The surface this nanobody covers on its target, a bacterial JAB domain-containing protein, is made mostly of helices and a short strand, with charged side chains surrounding nonpolar ones. All structures and binding effects here come from computation, not measurement.

Target: MSFSIRKTLRRIWSPQHKLACSAVLWQELVKDLRARSAGVRESGAFLMGLCEGDVRTIHSYVLYDDLDPKALESGYVHIDGRRMGRLWEICREQKLSVIADIHTHPGEYGQSDTDRKNPMVAVKGHIGLILPDFAARKFSRTNMGIYVYRGSHEWETVGEARNPGFFYIGL

Starting nanobody: EVQLVESGGGVVQPGGSLRLSCVASRINFALSFMAWYRQTPGNQRDWLATINIFGGGSYADSVKGRFTVSRDNAKNTVYLQMNSLRPEDTALYYCRDKIRQYWGQGTLVTVSS

Predicted starting complex, target first:
């Protein structure tokens, strides 16, 4: 009885988001992405965190060009397979998982055909984020792309317009 | 209980140099992305430099060419060499483990004539 009541009350008062990030970490991530894009190239990061039930919480990130110095050279993101091994080593050591990724676009935040066909992590349920204007636009959760991988190059569009509160930034 | 301990701060004249150190404990330092930030009163911490796991450095435009970040994995230490210091470089300087999201307590640098 008491455990059930406490669990029920916690569910009622907790945000019903699926993805979360602290405000401080999010600000640092966006600033890093903007600096790496430099107004001329796409940049991106793997987002590492924990999954508790249906909620993923971002705890850390690894910028693509920190992991693979050639990742941003071709005008689109490419990571050497051996460099992915270093990411897994970091995840194992930190007891975190890659729960999402993020990259920047020159203009708007729609998912391109290349983005859809080349998931950075090809696992059903993986979350892809896209920031417009090389991360230079004033951030708003309504001005970003949020996509959930469904397998076979299929993605579900989520975000504030369709799924208010999907991504919580705070605390 | 990861600890990051900055040192090497002090008072220096404009045009002078300082080398800051940050010793990290209880982490796998070779797999850490280490960064330097600074903060003046009433302002947010500003990113200055990051050293990646390969030893490559990235720099904010405000310090590029004057500051150099480096690491010594055998000593679990990241360094910030600061040359051609200016009065606007006066700040509390912090190191950060970008993977584990830990901050040091800071070391004060004062550049005054």
């Amino acid at each position: 009885m008491s455990f059930s009541i406490r669990k029920t009350l916690r569910r009622i008062w907790s945000p019903q988001h699926k993805l979360a990030c602290s405000a401080v970490l999010w600000q640092e991530l966006v600033k890093d992405l903007r600096a790496r894009s430099a107004g001329v190239r796409e940049s991106g990061a793997f987002l590492m965190g924990l999954c508790e039930g249906d909620v993923r919480t971002i705890h850390s990130y690894v910028l693509y060009d920190d992991l693979d110095p050639k990742a941003l050279e071709s005008g689109y993101v490419h990571i050497d397979g051996r460099r992915m091994g270093r990411l897994w080593e970091i995840c194992r050591e930190q007891k975190l998982s890659v729960i999402a990724d993020i990259h920047t676009h020159p203009g708007e935040y729609g998912q391109s055909d290349t983005d859809r066909k080349n998931p950075m992590v090809a696992v059903k349920g993986h979350i892809g984020l896209i920031l417009p204007d090389f991360a230079a636009r004033k951030f708003s959760r309504t001005n970003m792309g949020i996509y959930v991988y469904r397998g076979s190059h299929e993605w579900e569009t989520v975000g504030e317009a369709r799924n208010p509160g999907f991504f919580y930034i705070g605390l | 209980e990861v600890q990051l301990v900055e040192s090497g701060g002090g008072v220096v004249q404009p045009g002078g140099s300082l080398r800051l150190s940050c010793v990290a404990s209880r982490i796998n330092f070779a797999l850490s992305f280490m960064a330097w930030y600074r903060q003046t009163p009433g302002n947010q911490r500003d990113w200055l430099a990051t050293i990646n796991i390969f030893g490559g450095g990235s720099y904010a435009d405000s310090v590029k060419g004057r500051f150099t970040v480096s690491r010594d994995n055998a000593k679990n230490t990241v360094y910030l060499q600061m040359n051609s210091l200016r009065p606007e470089d006066t700040a509390l300087y912090y190191c950060r483990d970008k993977i584990r999201q830990y901050w040091g307590q800071g070391t004060l640098v004062t550049v005054s004539s």

Numbering is sequential along each chain, not by an antibody scheme. At the start, the binder's CDR1 lies against the target's V62, I90 and E93, CDR2 against D66, L67, R83 and R86, and CDR3 reaches from E28 and D32 to Q94. Every substitution is in the binder, and each mutant is built on and compared with the best design so far.

Q: What happens with N to Y at position 28, in CDR1?

A: It is predicted to be strongly deleterious. N28 rests against the target's E93, whereas the tyrosine mutant cannot be placed on the target with confidence. The ring may be too bulky, but there are no reliable contacts to confirm that.

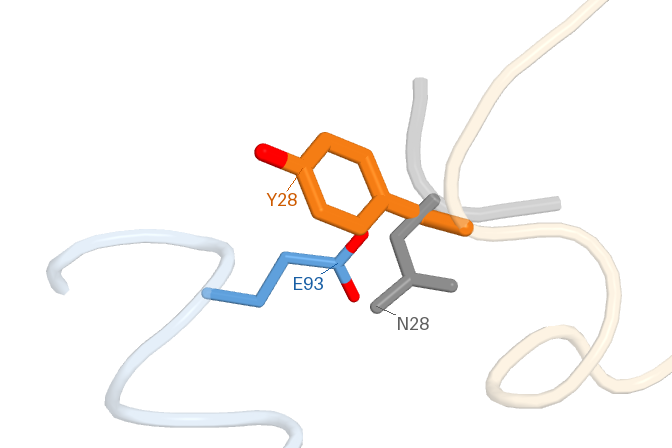
N to Y at position 28 near the target's E93, with the old side chain gray, the new one orange and target residues blue. Throughout, dashed lines are the polar contacts of just the one model drawn; the description keeps to bonds found in a majority of the models.

Q: What about F to L at position 54, in CDR2?

A: The substitution is predicted to be deleterious. Phenylalanine touches the target's L67 and R83, while leucine keeps only R83. A flat ring probably covers this patch better than a smaller, branched chain.

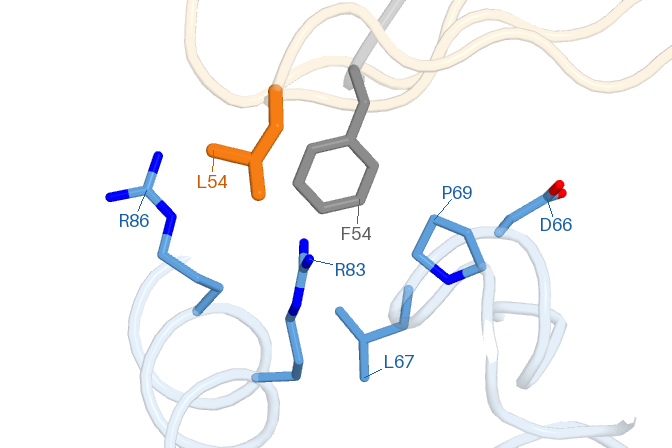
F to L at position 54, with the target's L67, R83 and R86.

Q: How does S to T at position 58, also in CDR2, fare?

A: It is predicted to be beneficial, and becomes the best design so far. Serine only grazes the target's R36. Threonine hydrogen-bonds to the backbone of target D65, and the binder's N52 gains a bond to the backbone of target D66. The added methyl group may help seat the loop.

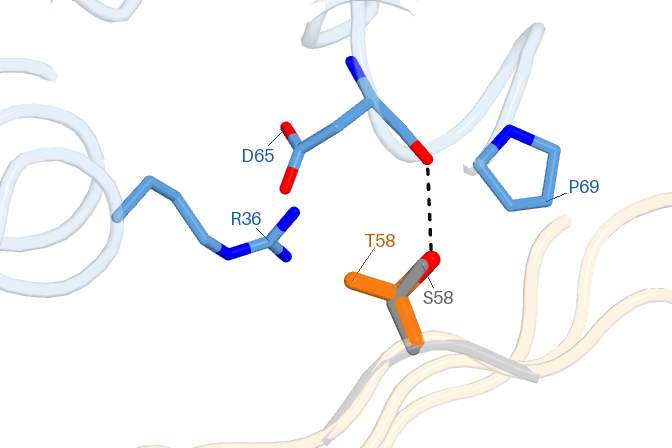
S to T at position 58, with the old binder laid onto the new pose near the target's R36, D65 and P69.

Q: What does I to W at position 53, in CDR2, do?

A: The predicted effect is deleterious. Tryptophan keeps isoleucine's contact with the target's R86 and adds L67. However, the binder's F54 loses its contact with R86, and T58 its hydrogen bond to D65, so the large ring seems to unsettle its neighbours.

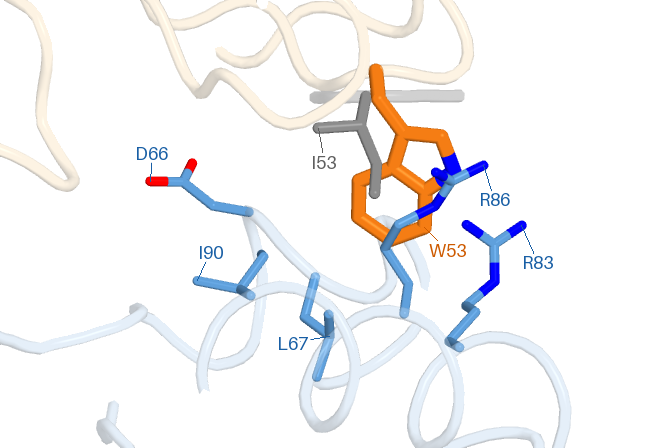
I to W at position 53, with the target's L67, R83 and R86.

Q: What if A to R at position 30, in CDR1, comes with Q to L at position 101, in CDR3?

A: Together they are predicted to be beneficial, and both are carried forward. Alanine has no lasting contact, while arginine forms a salt bridge with the target's E89 but sits near the like-charged R86. Glutamine rests on the target's L25, whereas leucine only brushes L25, H59 and S60.

Elsewhere, binder D46 gains a salt bridge to target K31, binder R96 loses one to D32, and binder K98 moves away from the target's positive R36. This mutant cannot separate the two substitutions' effects.

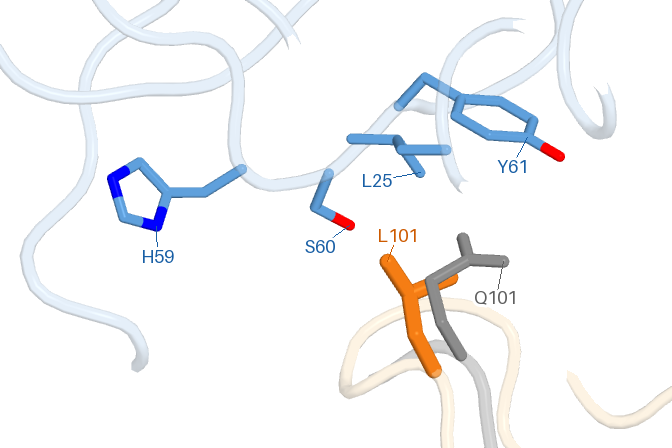
Q to L at position 101, with the target's L25, H59, S60 and Y61.

Q: How about R to V at position 30 with I to W at position 53?

A: This pair is predicted to be deleterious. Valine gives up the salt bridge to the target's E89, tryptophan again adds L67 to R86, and the binder's L31 loses touch with target E93. The tryptophan was unfavourable alone, so valine need not be responsible.

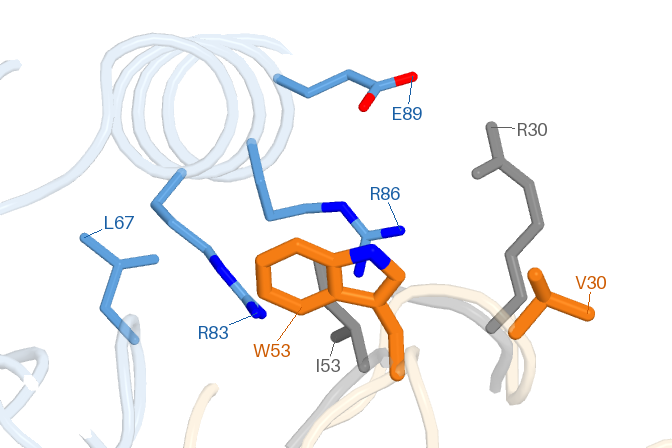
R to V at position 30 and I to W at position 53, with the target's L67, R86 and E89.

Q: What comes of F to R at position 33, in CDR1?

A: A strongly deleterious effect is predicted. F33 nestles among the target's V62, D66, L67 and I90, and with arginine no dependable binding arrangement emerges. Burying a charge in this largely nonpolar patch is probably costly, even with an aspartate nearby.

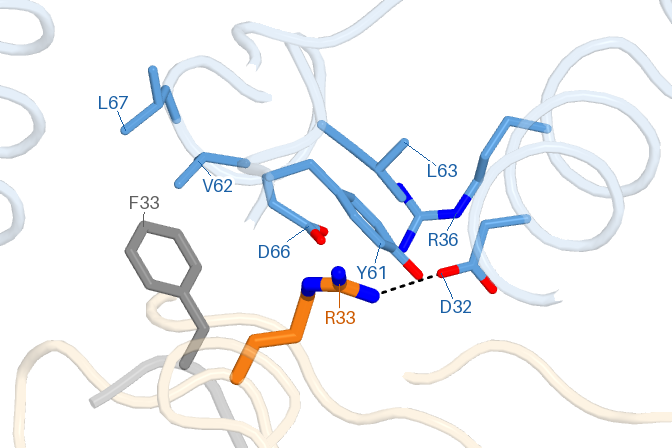
F to R at position 33, with the target's V62, D66 and L67.

Q: And R to N at position 30?

A: This is predicted to be neutral, so arginine stays. Asparagine makes no steady contact, losing both the attraction to the target's E89 and the repulsion from R86, which may roughly cancel. The binder's Q44 also gains contact with target K31.

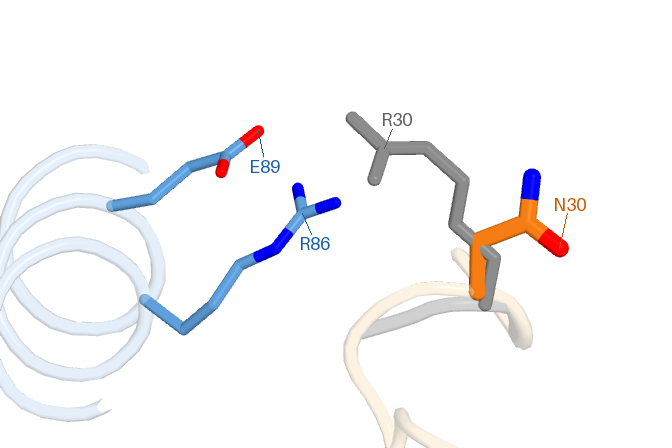
R to N at position 30, with the target's R86 and E89.

Q: What follows from L to F at position 101?

A: The mutant's predicted change is strongly deleterious. Where leucine skims the surface, phenylalanine presses against the target's L25, S60 and Y61, but binder D46 loses its salt bridge to target K31. The ring may push the binder out of position.

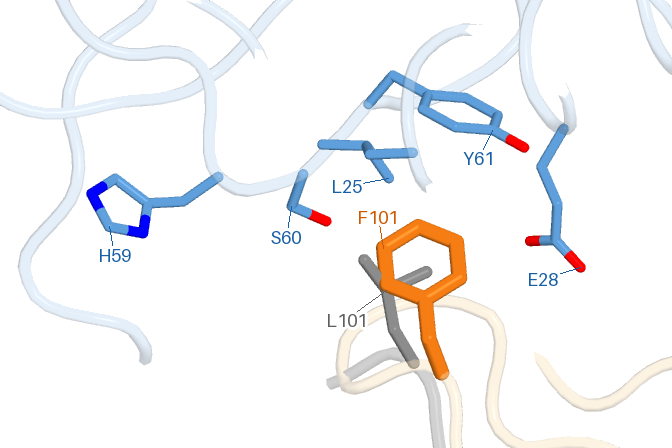
L to F at position 101, with the target's L25, S60 and Y61.

Q: What about G to E at position 56, in CDR2?

A: It is predicted to be strongly beneficial, giving a new best design so far. Glycine has no stable contact. Glutamate lies against the target's P69 and forms a salt bridge with R83, so its length and negative charge both appear to suit this site.

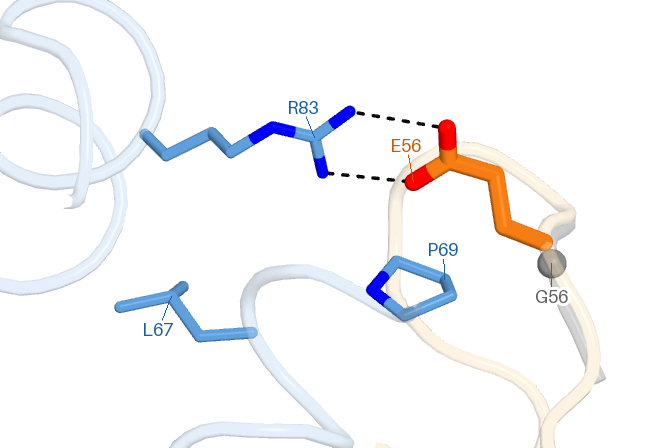
G to E at position 56, with the target's L67, P69 and R83.

Q: How do L to V at position 31, in CDR1, and T to V at position 50, in CDR2, fare together?

A: The combination is predicted to be deleterious. Leucine fits against the target's E89, I90 and E93, which the shorter valine hardly reaches. At position 50, valine still touches target D66 but lacks the hydroxyl that hydrogen-bonds to R36 and D66. Either loss could matter.

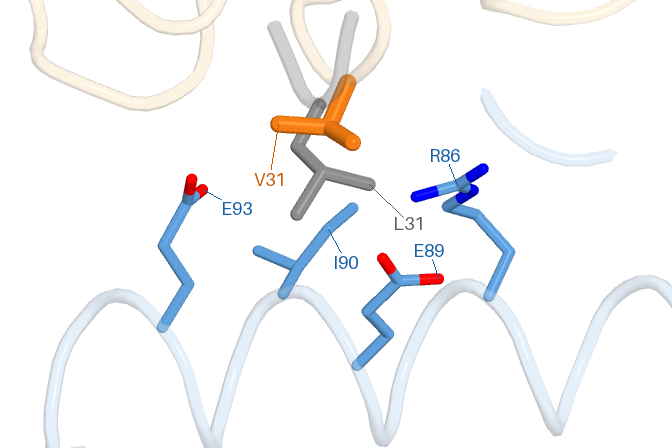
L to V at position 31, with the target's E89, I90 and E93.

Q: What of T to F at position 50 with N to G at position 52, both in CDR2?

A: These are predicted to be strongly deleterious together. Phenylalanine touches the target's D66 without threonine's hydrogen bonds, and glycine drops asparagine's bond to the D66 backbone. The binder's framework residues Y37, R45 and W47 also lose their contacts with target D32, K31 and R36, respectively, suggesting a wider shift.

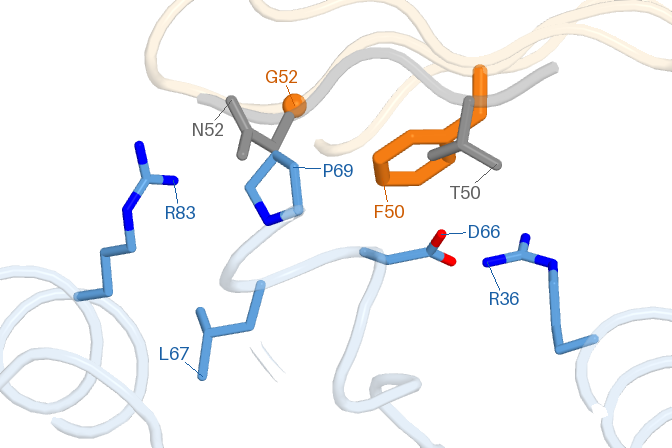
T to F at position 50 and N to G at position 52, with the target's R36 and D66.

Q: What does T to L at position 58 do?

A: Its predicted effect is neutral, and threonine is kept. Leucine cannot hydrogen-bond to the target's D65 through its side chain, but still lies against it and also reaches P69. The extra nonpolar contact may make up for the bond.

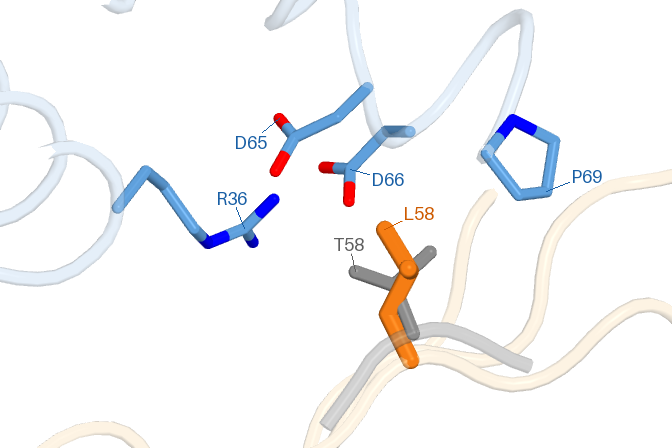
T to L at position 58, with the target's D65 and P69.

Q: Now, N to R at position 52 with F to W at position 54?

A: The prediction is strongly deleterious. Arginine keeps the bond to the target's D66 backbone, adds one to D65 and touches P69. Tryptophan trades target R82 for L67, keeping R83 and R86. Meanwhile, the binder's I53 leaves R86, E56 leaves P69, and T58 loses its bond to D65. Together, the larger residues seem to crowd the loop.

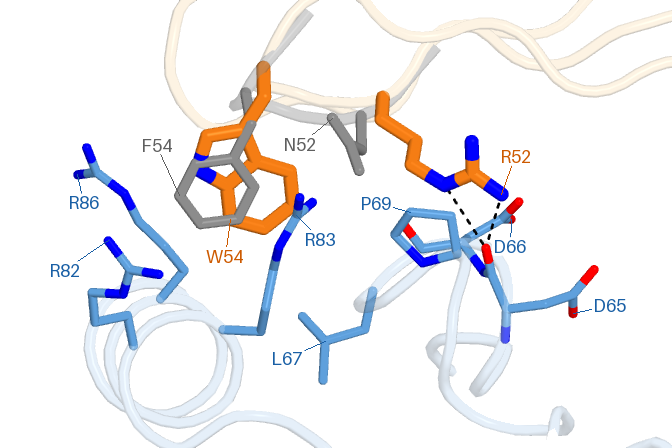
N to R at position 52 and F to W at position 54, with the target's D65, D66, P69 and R83.

Q: What about R to V at position 100, in CDR3?

A: The substitution is predicted to be neutral and is not adopted. Arginine forms a salt bridge with the target's E93 and rests on Q94, while valine merely grazes Q94. The binder's N28 also loses its hydrogen bond to E93. The contacts do not explain why these losses cost so little.

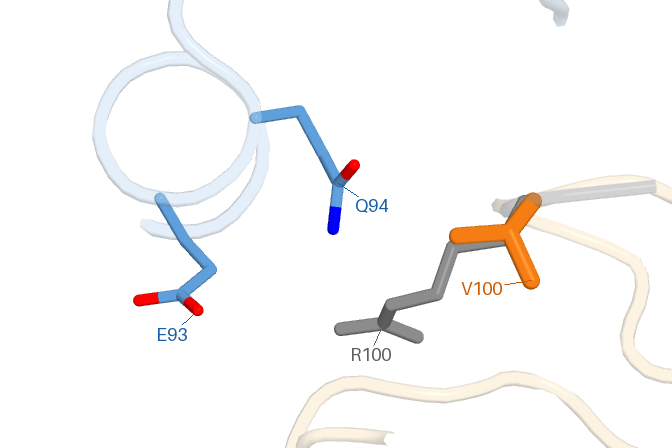
R to V at position 100, with the target's E93 and Q94.

The best design overall carries A to R at position 30, G to E at position 56, S to T at position 58 and Q to L at position 101. It is predicted to be a large improvement on the start, with a confidently modelled interface.

Final nanobody: EVQLVESGGGVVQPGGSLRLSCVASRINFRLSFMAWYRQTPGNQRDWLATINIFGEGTYADSVKGRFTVSRDNAKNTVYLQMNSLRPEDTALYYCRDKIRLYWGQGTLVTVSS

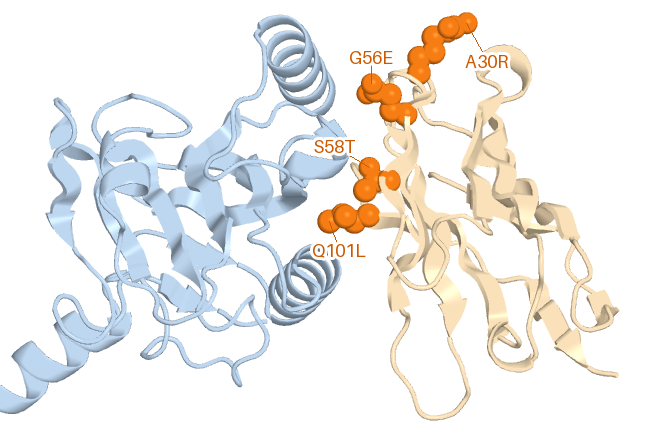
The whole final complex, with the target pale blue, the binder pale orange and the side chains that differ from the start as orange spheres.

For this target, the predictions favor an acidic side chain at binder position 56, facing the target's R83, and phenylalanine at 33 and 54, against the V62–I90 patch and the arginine-rich helix, respectively. They favor keeping the binder's N28 and I53. Binder L31 beside the target's I90, and the small polar T50 and N52 beside its D66, also look worth keeping, though these were changed only in pairs.

Binder position 58 accepts threonine or leucine against the target's D65, and leucine suits 101, though its benefit is never isolated. The arginines at 30 and 100 appear replaceable despite their salt bridges. The predictions argue against a positive charge at 33 and against large rings at 28, 53 and 101, and they warn that a bigger side chain can gain contacts while its neighbours lose theirs.